# A minibinder against the nonpolar face of a MarR regulator

A proline stood at the start of one target helix, its ring forming part of a surface rich in leucine, valine and methionine. The target was a MarR family transcriptional regulator from Alphaproteobacteria, possibly a single domain of it, and the binder was a helical miniprotein of 89 residues.

Target sequence: MMNTVTSLMAESPEHLSPIGAGVLVAAHFGVSSDSRSFASKLGVAHALVLRECVTLAEEHQLISLENREERSQRLFYSLTAQGHDLLAKVH

Starting binder: SMKKELAKKMAEKLKNSPKARKYAEELAKKNPKLAKVVKEIMEDLIKTGGNPDFEKFAKKYGKEKVKIAFIYLLMILMAFAAEQKKKAQ

The two are predicted to dock like this:
Amino acid sequence: MMNTVTSLMAESPEHLSPIGAGVLVAAHFGVSSDSRSFASKLGVAHALVLRECVTLAEEHQLISLENREERSQRLFYSLTAQGHDLLAKVH
Amino acid sequence: SMKKELAKKMAEKLKNSPKARKYAEELAKKNPKLAKVVKEIMEDLIKTGGNPDFEKFAKKYGKEKVKIAFIYLLMILMAFAAEQKKKAQ
Repeated sequence: MMNTVTSLMAESPEHLSPIGAGVLVAAHFGVSSDSRSFASKLGVAHALVLRECVTLAEEHQLISLENREERSQRLFYSLTAQGHDLLAKVH
Repeated sequence: SMKKELAKKMAEKLKNSPKARKYAEELAKKNPKLAKVVKEIMEDLIKTGGNPDFEKFAKKYGKEKVKIAFIYLLMILMAFAAEQKKKAQ
């Protein structure tokens, strides 16, 4: 597991947050591909997850934002080619 | 052994990491059942020198819960590693 952490730190953008890393890995594992599911499963505030998803998409291009439910603010996303490539380098 | 000494040093540094502790405390508040699994895996990570027996935990808690616990532990360790990198600068 420490190899996963060190690989992710080495391969990731310099400002990748812990929540951002969690979102990427959760998408990679098929655990969650939307902000509300991630927030619920991980016990993280939905507003924080939304902010990190936007950062991952707009600043790092590691995920693509697909659609957003108006009532719940639930944001659906998937890994980009860059996101897949990053995670392929991680143990 | 050297592996156990390194794990002991890491455990002390983790306990004294404000950012890593904050993630762990928030989890204990919001998802106590998951927090228990994360704590057990973290203790095994320290014991094994960085490579927990995830198959053991999957038999005990199920594969899905262990994947979720792994992701949370990753977030804790990322916060810790970023904090250690800052101190080294």

Every structure and every effect on binding described here came from computation, and none was measured. Each variant carried several binder substitutions and was compared with the best design so far, so explanations that single out one substitution are inferences.

## Helix 5 and its neighbours

The binder's helix 5 supplied most of the starting interface, running from the target's K41 and L42, past G22 and V25, to M9 and the proline, P18.

The first variant combined L45M in helix 3 with F70V and L74E in helix 5, and the predicted effect was negative. Binder L45 had touched target M1, and F70 had covered M1 and F29; neither replacement held a steady contact. Binder L74 had nestled among target V5, L8 and V25, whereas glutamate reached only T4 and V5. A carboxylate is costly to bury, which may explain its retreat from that greasy patch.

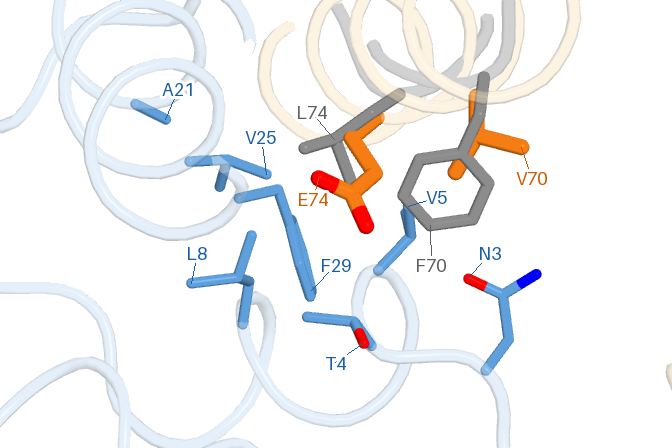
Binder L74E and F70V near target V5, L8, V25 and F29, with old side chains in gray, new ones in orange and target residues in blue. In every panel, a dashed line is a polar contact in that particular model; the text goes by what most predictions agree on, which may be fewer bonds.

With N31H in a loop, L34I in helix 3, and K67N and A79I in helix 5, the modelled interface deteriorated. Binder K67 had lain against target V31, which the shorter asparagine only grazed. Position 31 stayed marginal, and position 34 lost its faint touch on target K41 and L42. Binder I79 gained packing on target P18, but this apparently did not offset the losses.

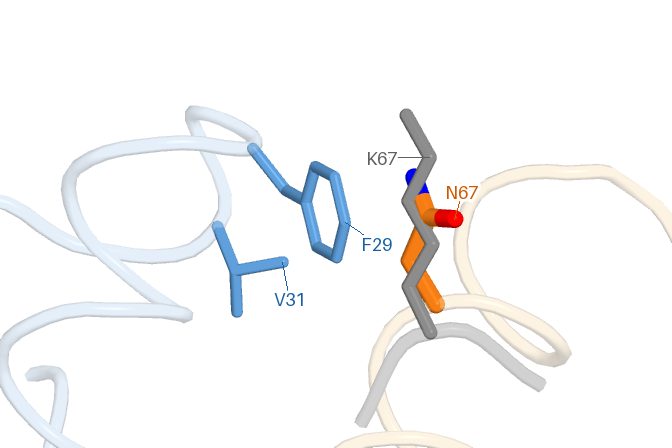
Binder K67N beside target F29 and V31.

L27A in helix 2, together with K67E and M75E, had a strongly negative predicted effect. No reliable binding arrangement emerged. Binder L27 had only brushed target L42, but M75 had filled the space between target P18, I19, G22 and L42. Glycine leaves room for a neighbour's nonpolar side chain and offers little to a charge, making M75E a plausible culprit.

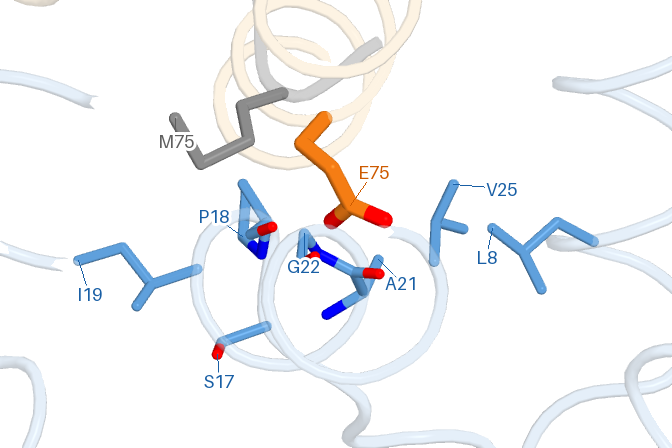
Binder M75E near target P18, I19 and G22, with the variant laid onto the earlier design's pose.

The modelled interface also deteriorated with Y23F in helix 2 and I68V and M78K in helix 5. Binder F23 kept the tyrosine's contacts with target P18 and I19, while V68 held target L42 but let go of K41. Binder K78 hydrogen-bonded to target S12 and the backbone of P13, yet gave up the methionine's packing on L8 and M9. Exposed hydrogen bonds compete with water and may have been poor compensation.

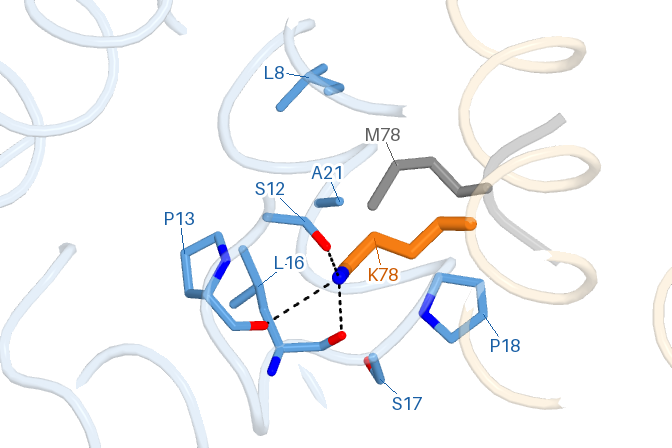
Binder M78K among target L8, S12, P13, L16, P18 and A21.

For I68H, L74M and M75T, the predicted effect was strongly negative. The model could not place the binder with confidence, so the new contacts were unknown. All three original residues had made nonpolar contacts, spanning the target from L42 to V5. Histidine and threonine brought polarity to that strip, and methionine added flexibility.

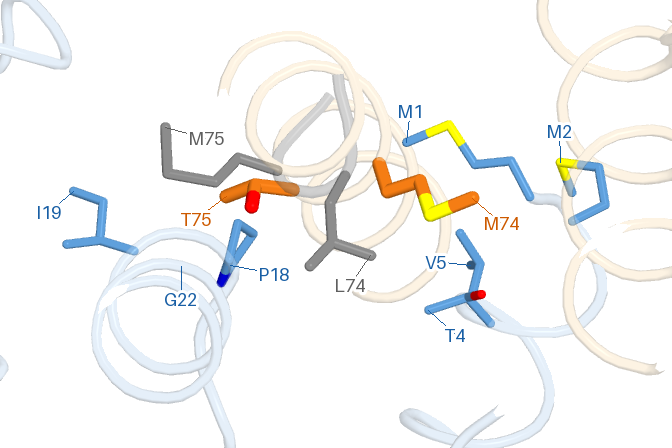
Binder M75T and L74M near target V5, P18, I19 and G22, with the variant laid onto the earlier design's pose.

A variant carrying K67E, F70Q, L74R and A79G made the modelled interface deteriorate sharply. Again there was no dependable pose. Charged or polar groups replaced the side chains that had covered target F29, V5, L8 and V25, and glycine may also have destabilized helix 5.

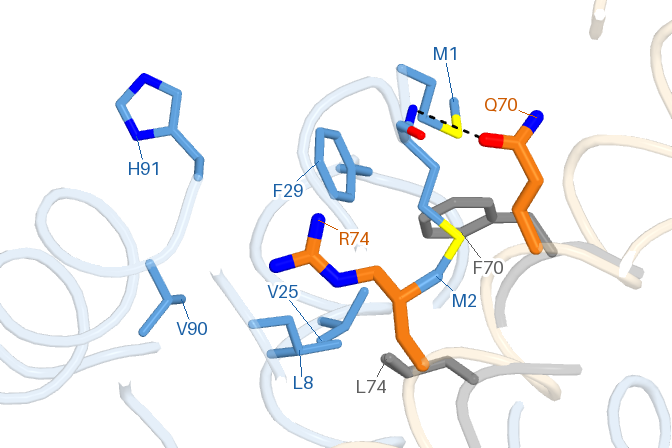
Binder L74R and F70Q with target M1, L8, V25 and F29.

## The flanks at target L42 and the N-terminus

K30M in helix 2, with I68F, Y72F and L74S, gave a large negative predicted effect. Binder M30 and F72 kept their predecessors' contacts with target G43 and L42, respectively, and F68 extended its reach to V31 and S32. Binder S74, however, retained only target V5, and the salt bridge from binder E64 to target K41 disappeared. Extra packing on the flank seemed unable to replace packing in the middle.

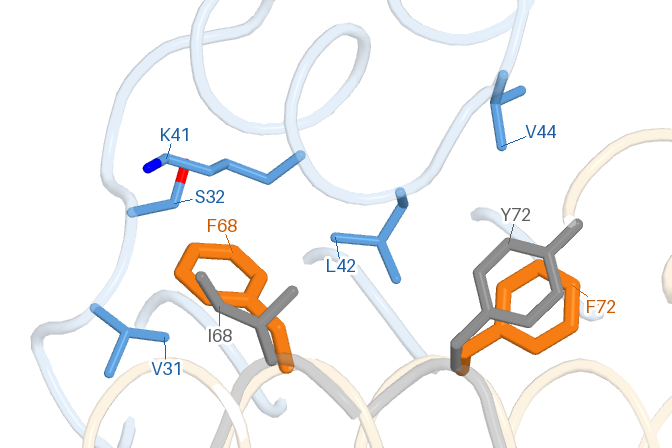
Binder I68F and Y72F beside target V31, S32, K41 and L42.

The predicted effect of M10F in helix 1, G50Y in a loop and Y72L was negative. Binder G50 had formed backbone hydrogen bonds with target M1 and M2; tyrosine instead rested on T6. Position 10 moved from target M2 to M9, while L72 stayed on L42. Glycine permits backbone shapes that tyrosine resists, but the whole binder shifted, obscuring the cause.

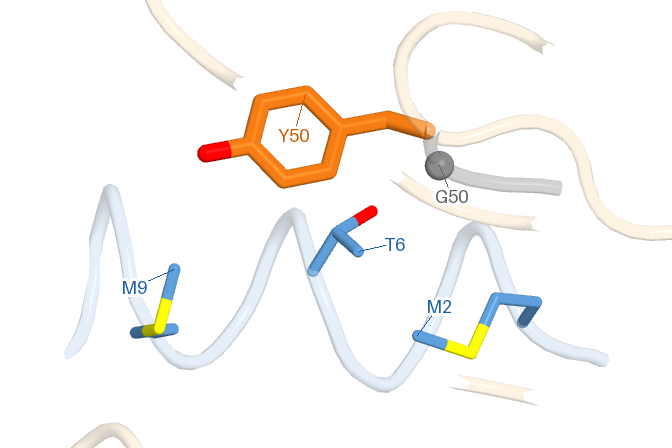
Binder G50Y near target M2, T6 and M9.

## The surface around target M9, P18 and G22

When L73V, L77M and M78A were combined in helix 5, the modelled interface deteriorated greatly. Binder V73 lost the leucine's contact with target M1, and M77 kept V5 but lost M1 and M2. Binder A78 still met target M9 and P18 but fell short of L8 and A21. All three remained nonpolar, suggesting that reach and shape mattered too.

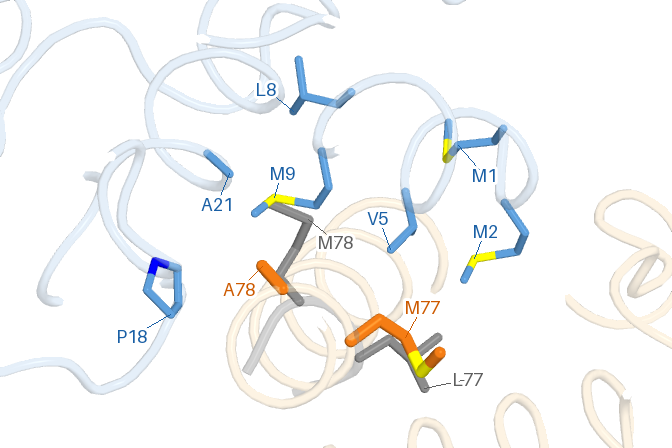
Binder M78A and L77M facing target M1, V5, L8, M9, P18 and A21.

K65L, Y72R and M75I, all in helix 5, had a positive predicted effect. Position 65 had no steady contact before or after. Binder R72 kept the tyrosine's packing on target L42 and added a hydrogen bond to its backbone, a natural partner for arginine. Binder I75 released L42 but preserved nonpolar cover over target P18, I19 and G22.

The binder also shifted, bringing its K3 in helix 1 against target S7 and A10 and into a salt bridge with E11. The gain could have come from either new interface side chain or from this repositioning. All three substitutions were carried forward in the new best design so far.

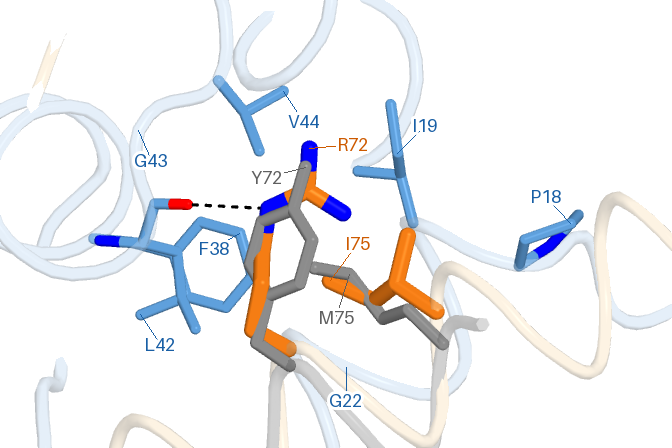
Binder M75I and Y72R near target P18, I19, G22 and L42.

On that background, F70Y, L74Y, L77V and A79L produced a strongly negative predicted effect. No trustworthy complex was obtained. In the shifted pose, binder F70 had touched target M2, L77 had touched M9 and A79 had touched P18, while L74 sat among V5, L8, M9 and A21. Larger side chains at 74 and 79 may have crowded these sites.

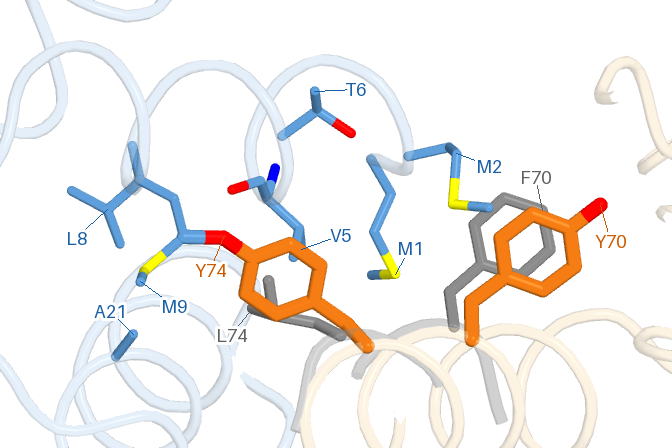
Binder L74Y and F70Y near target M2, V5, L8, M9 and A21.

E64R, I75A and A79G caused a large deterioration of the modelled interface. The binder's placement became uncertain. Arginine put a positive charge where E64 had paired with target K41, while alanine and glycine removed carbon that had covered target P18, I19 and G22. Both charge repulsion and lost packing were plausible causes.

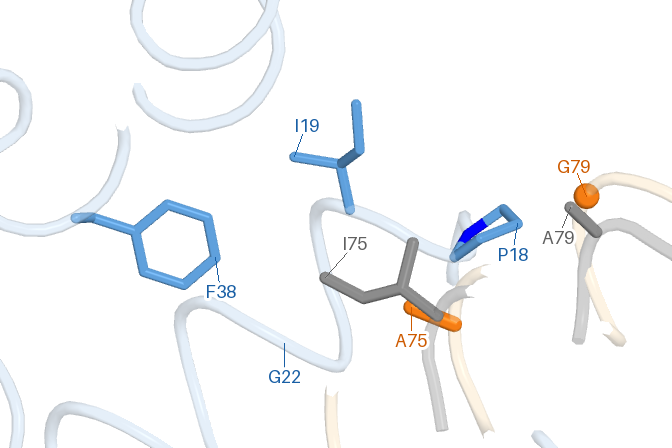
Binder I75A and A79G by target P18, I19 and G22, with the variant laid onto the earlier design's pose.

## The rim at target E11, L16 and K41

With K4E in helix 1, L27F in helix 2, I41V in helix 3 and A82Q in helix 5, the modelled interface improved. Binder positions 4 and 27 still only skimmed the target, and 41 made no steady contact. Where A82 had no lasting partner, glutamine reached target P18 and hydrogen-bonded to the backbone of L16. An amide suits such a partly exposed edge, making A82Q the likeliest contributor, though it was never tested alone. All four substitutions passed into the best design so far.

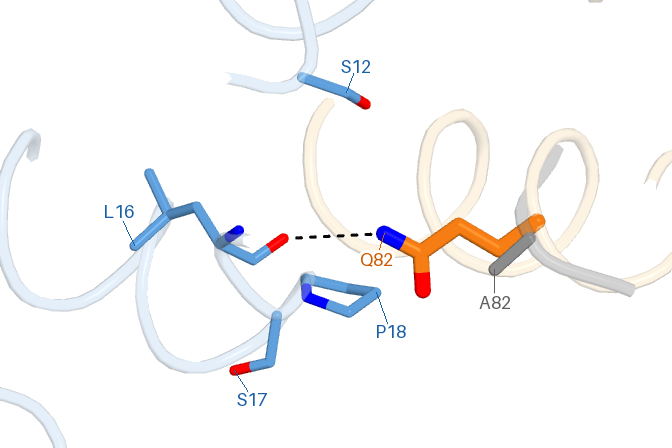
Binder A82Q beside target L16, S17 and P18.

The predicted effect of K3L, E64D and K67I was strongly negative. Binder K3 had paired with target E11 and hydrogen-bonded to S7 and the backbone of V90. Leucine can do neither, and it lay on T6 and M9 instead. Binder D64, shorter than glutamate, lost the salt bridge to target K41, while I67 kept the lysine's contacts with M1 and V31. The loss of polar anchors on both sides was the probable cause.

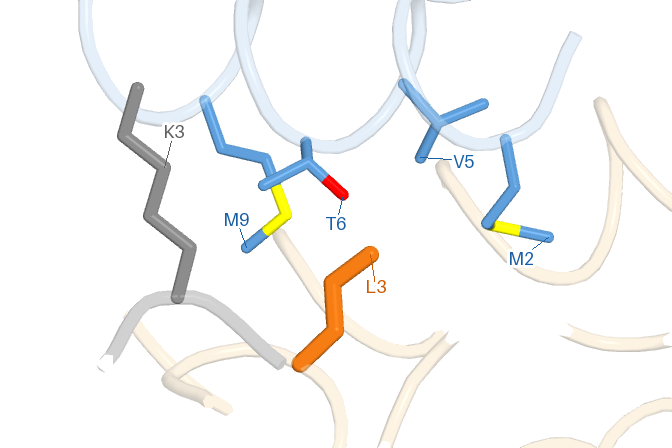
Binder K3L near target T6 and M9, with the old binder laid onto the new pose.

## The patch from target V5 to V31

After L6M in helix 1 was joined with K67F, F70Y and L74T, the modelled interface deteriorated markedly. Binder M6 still touched target A10, F67 still touched M1 and V31, and Y70 still touched M1 and M2. Binder T74, however, kept only target V5, abandoning the leucine's L8, A21 and V25. As with serine earlier, a small polar residue appeared to leave this patch underfilled.

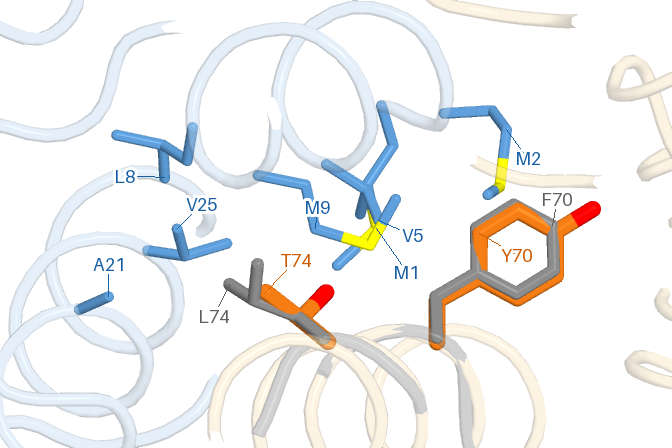
Binder L74T and F70Y facing target M1, M2, V5, L8, A21 and V25.

E64M, L74F, M78Q and Q82E together had a negative predicted effect. Binder M64 traded the salt bridge for packing on target V31, and F74 left V5 while gaining G22. Binder Q78 hydrogen-bonded to the backbone of target L8 but lost A21, and E82 bonded to H15 instead of the L16 backbone. The pose moved, perhaps to accommodate the phenyl ring, and binder K3 parted from target E11.

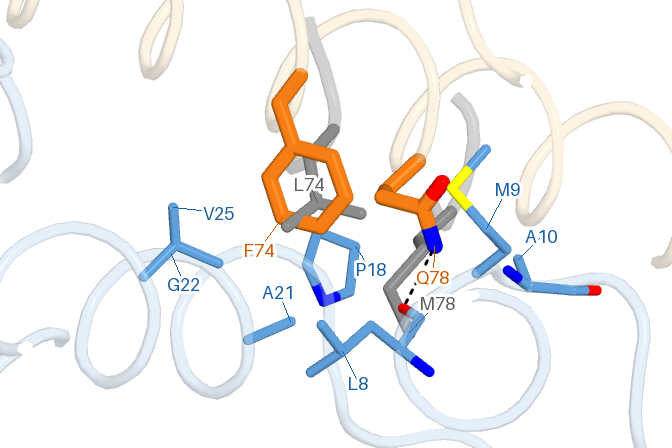
Binder L74F and M78Q among target L8, M9, P18, A21, G22 and V25.

With F54L in helix 4, plus E64R, I71V and L77M, the modelled interface deteriorated. Binder L54 settled on target M1, which phenylalanine had only grazed, and M77 moved from M9 to M2. Binder V71 kept target G22, V25, A26 and L42, exchanging M1 and V31 for F29. Binder R64 lay on target V31, and the salt bridges to both K41 and E11 were gone, which may have outweighed the new packing.

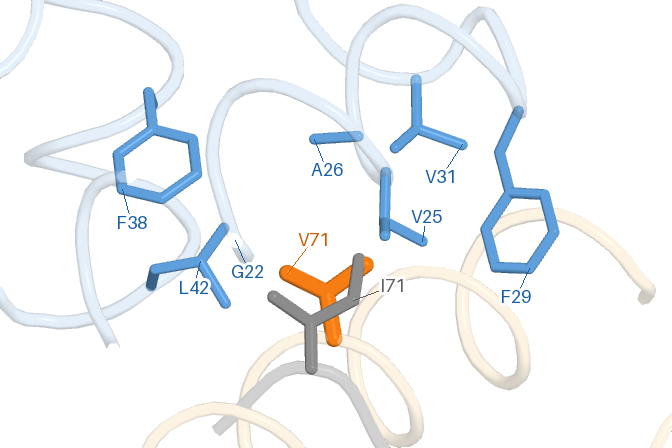
Binder I71V surrounded by target G22, V25, A26, F29, V31 and L42.

## What this target asks of a binder

The best design overall carried K4E, L27F, I41V, K65L, Y72R, M75I and A82Q. Its interface was predicted with confidence and improved on the starting model.

Final binder: SMKEELAKKMAEKLKNSPKARKYAEEFAKKNPKLAKVVKEVMEDLIKTGGNPDFEKFAKKYGKELVKIAFIRLLIILMAFAQEQKKKAQ

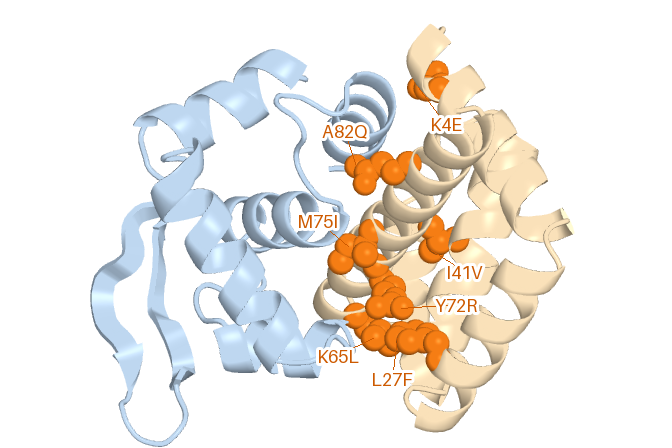
The whole final complex, with the target in pale blue, the binder in pale orange and side chains that differ from the start as orange spheres.

The predictions favored a continuous nonpolar stripe along binder helix 5: I68 on target L42, F70 on the N-terminal methionines, I71 across G22, V25 and A26, L74 among V5, L8, A21 and V25, I75 over P18, I19 and G22, and L77 and M78 on M9. Every variant that replaced L74 fared worse, although always alongside other changes. Position 75 accommodated methionine or isoleucine, whereas variants with glutamate, threonine or alanine there had no reliable pose.

Around that stripe, the models favored long polar side chains: binder K3 for target E11, E64 for K41, and R72 and Q82 for the backbones of L42 and L16. They argued against placing charges in the stripe, shrinking its central residues, putting glycine in helix 5, or trading the flanking salt bridges for more nonpolar contact.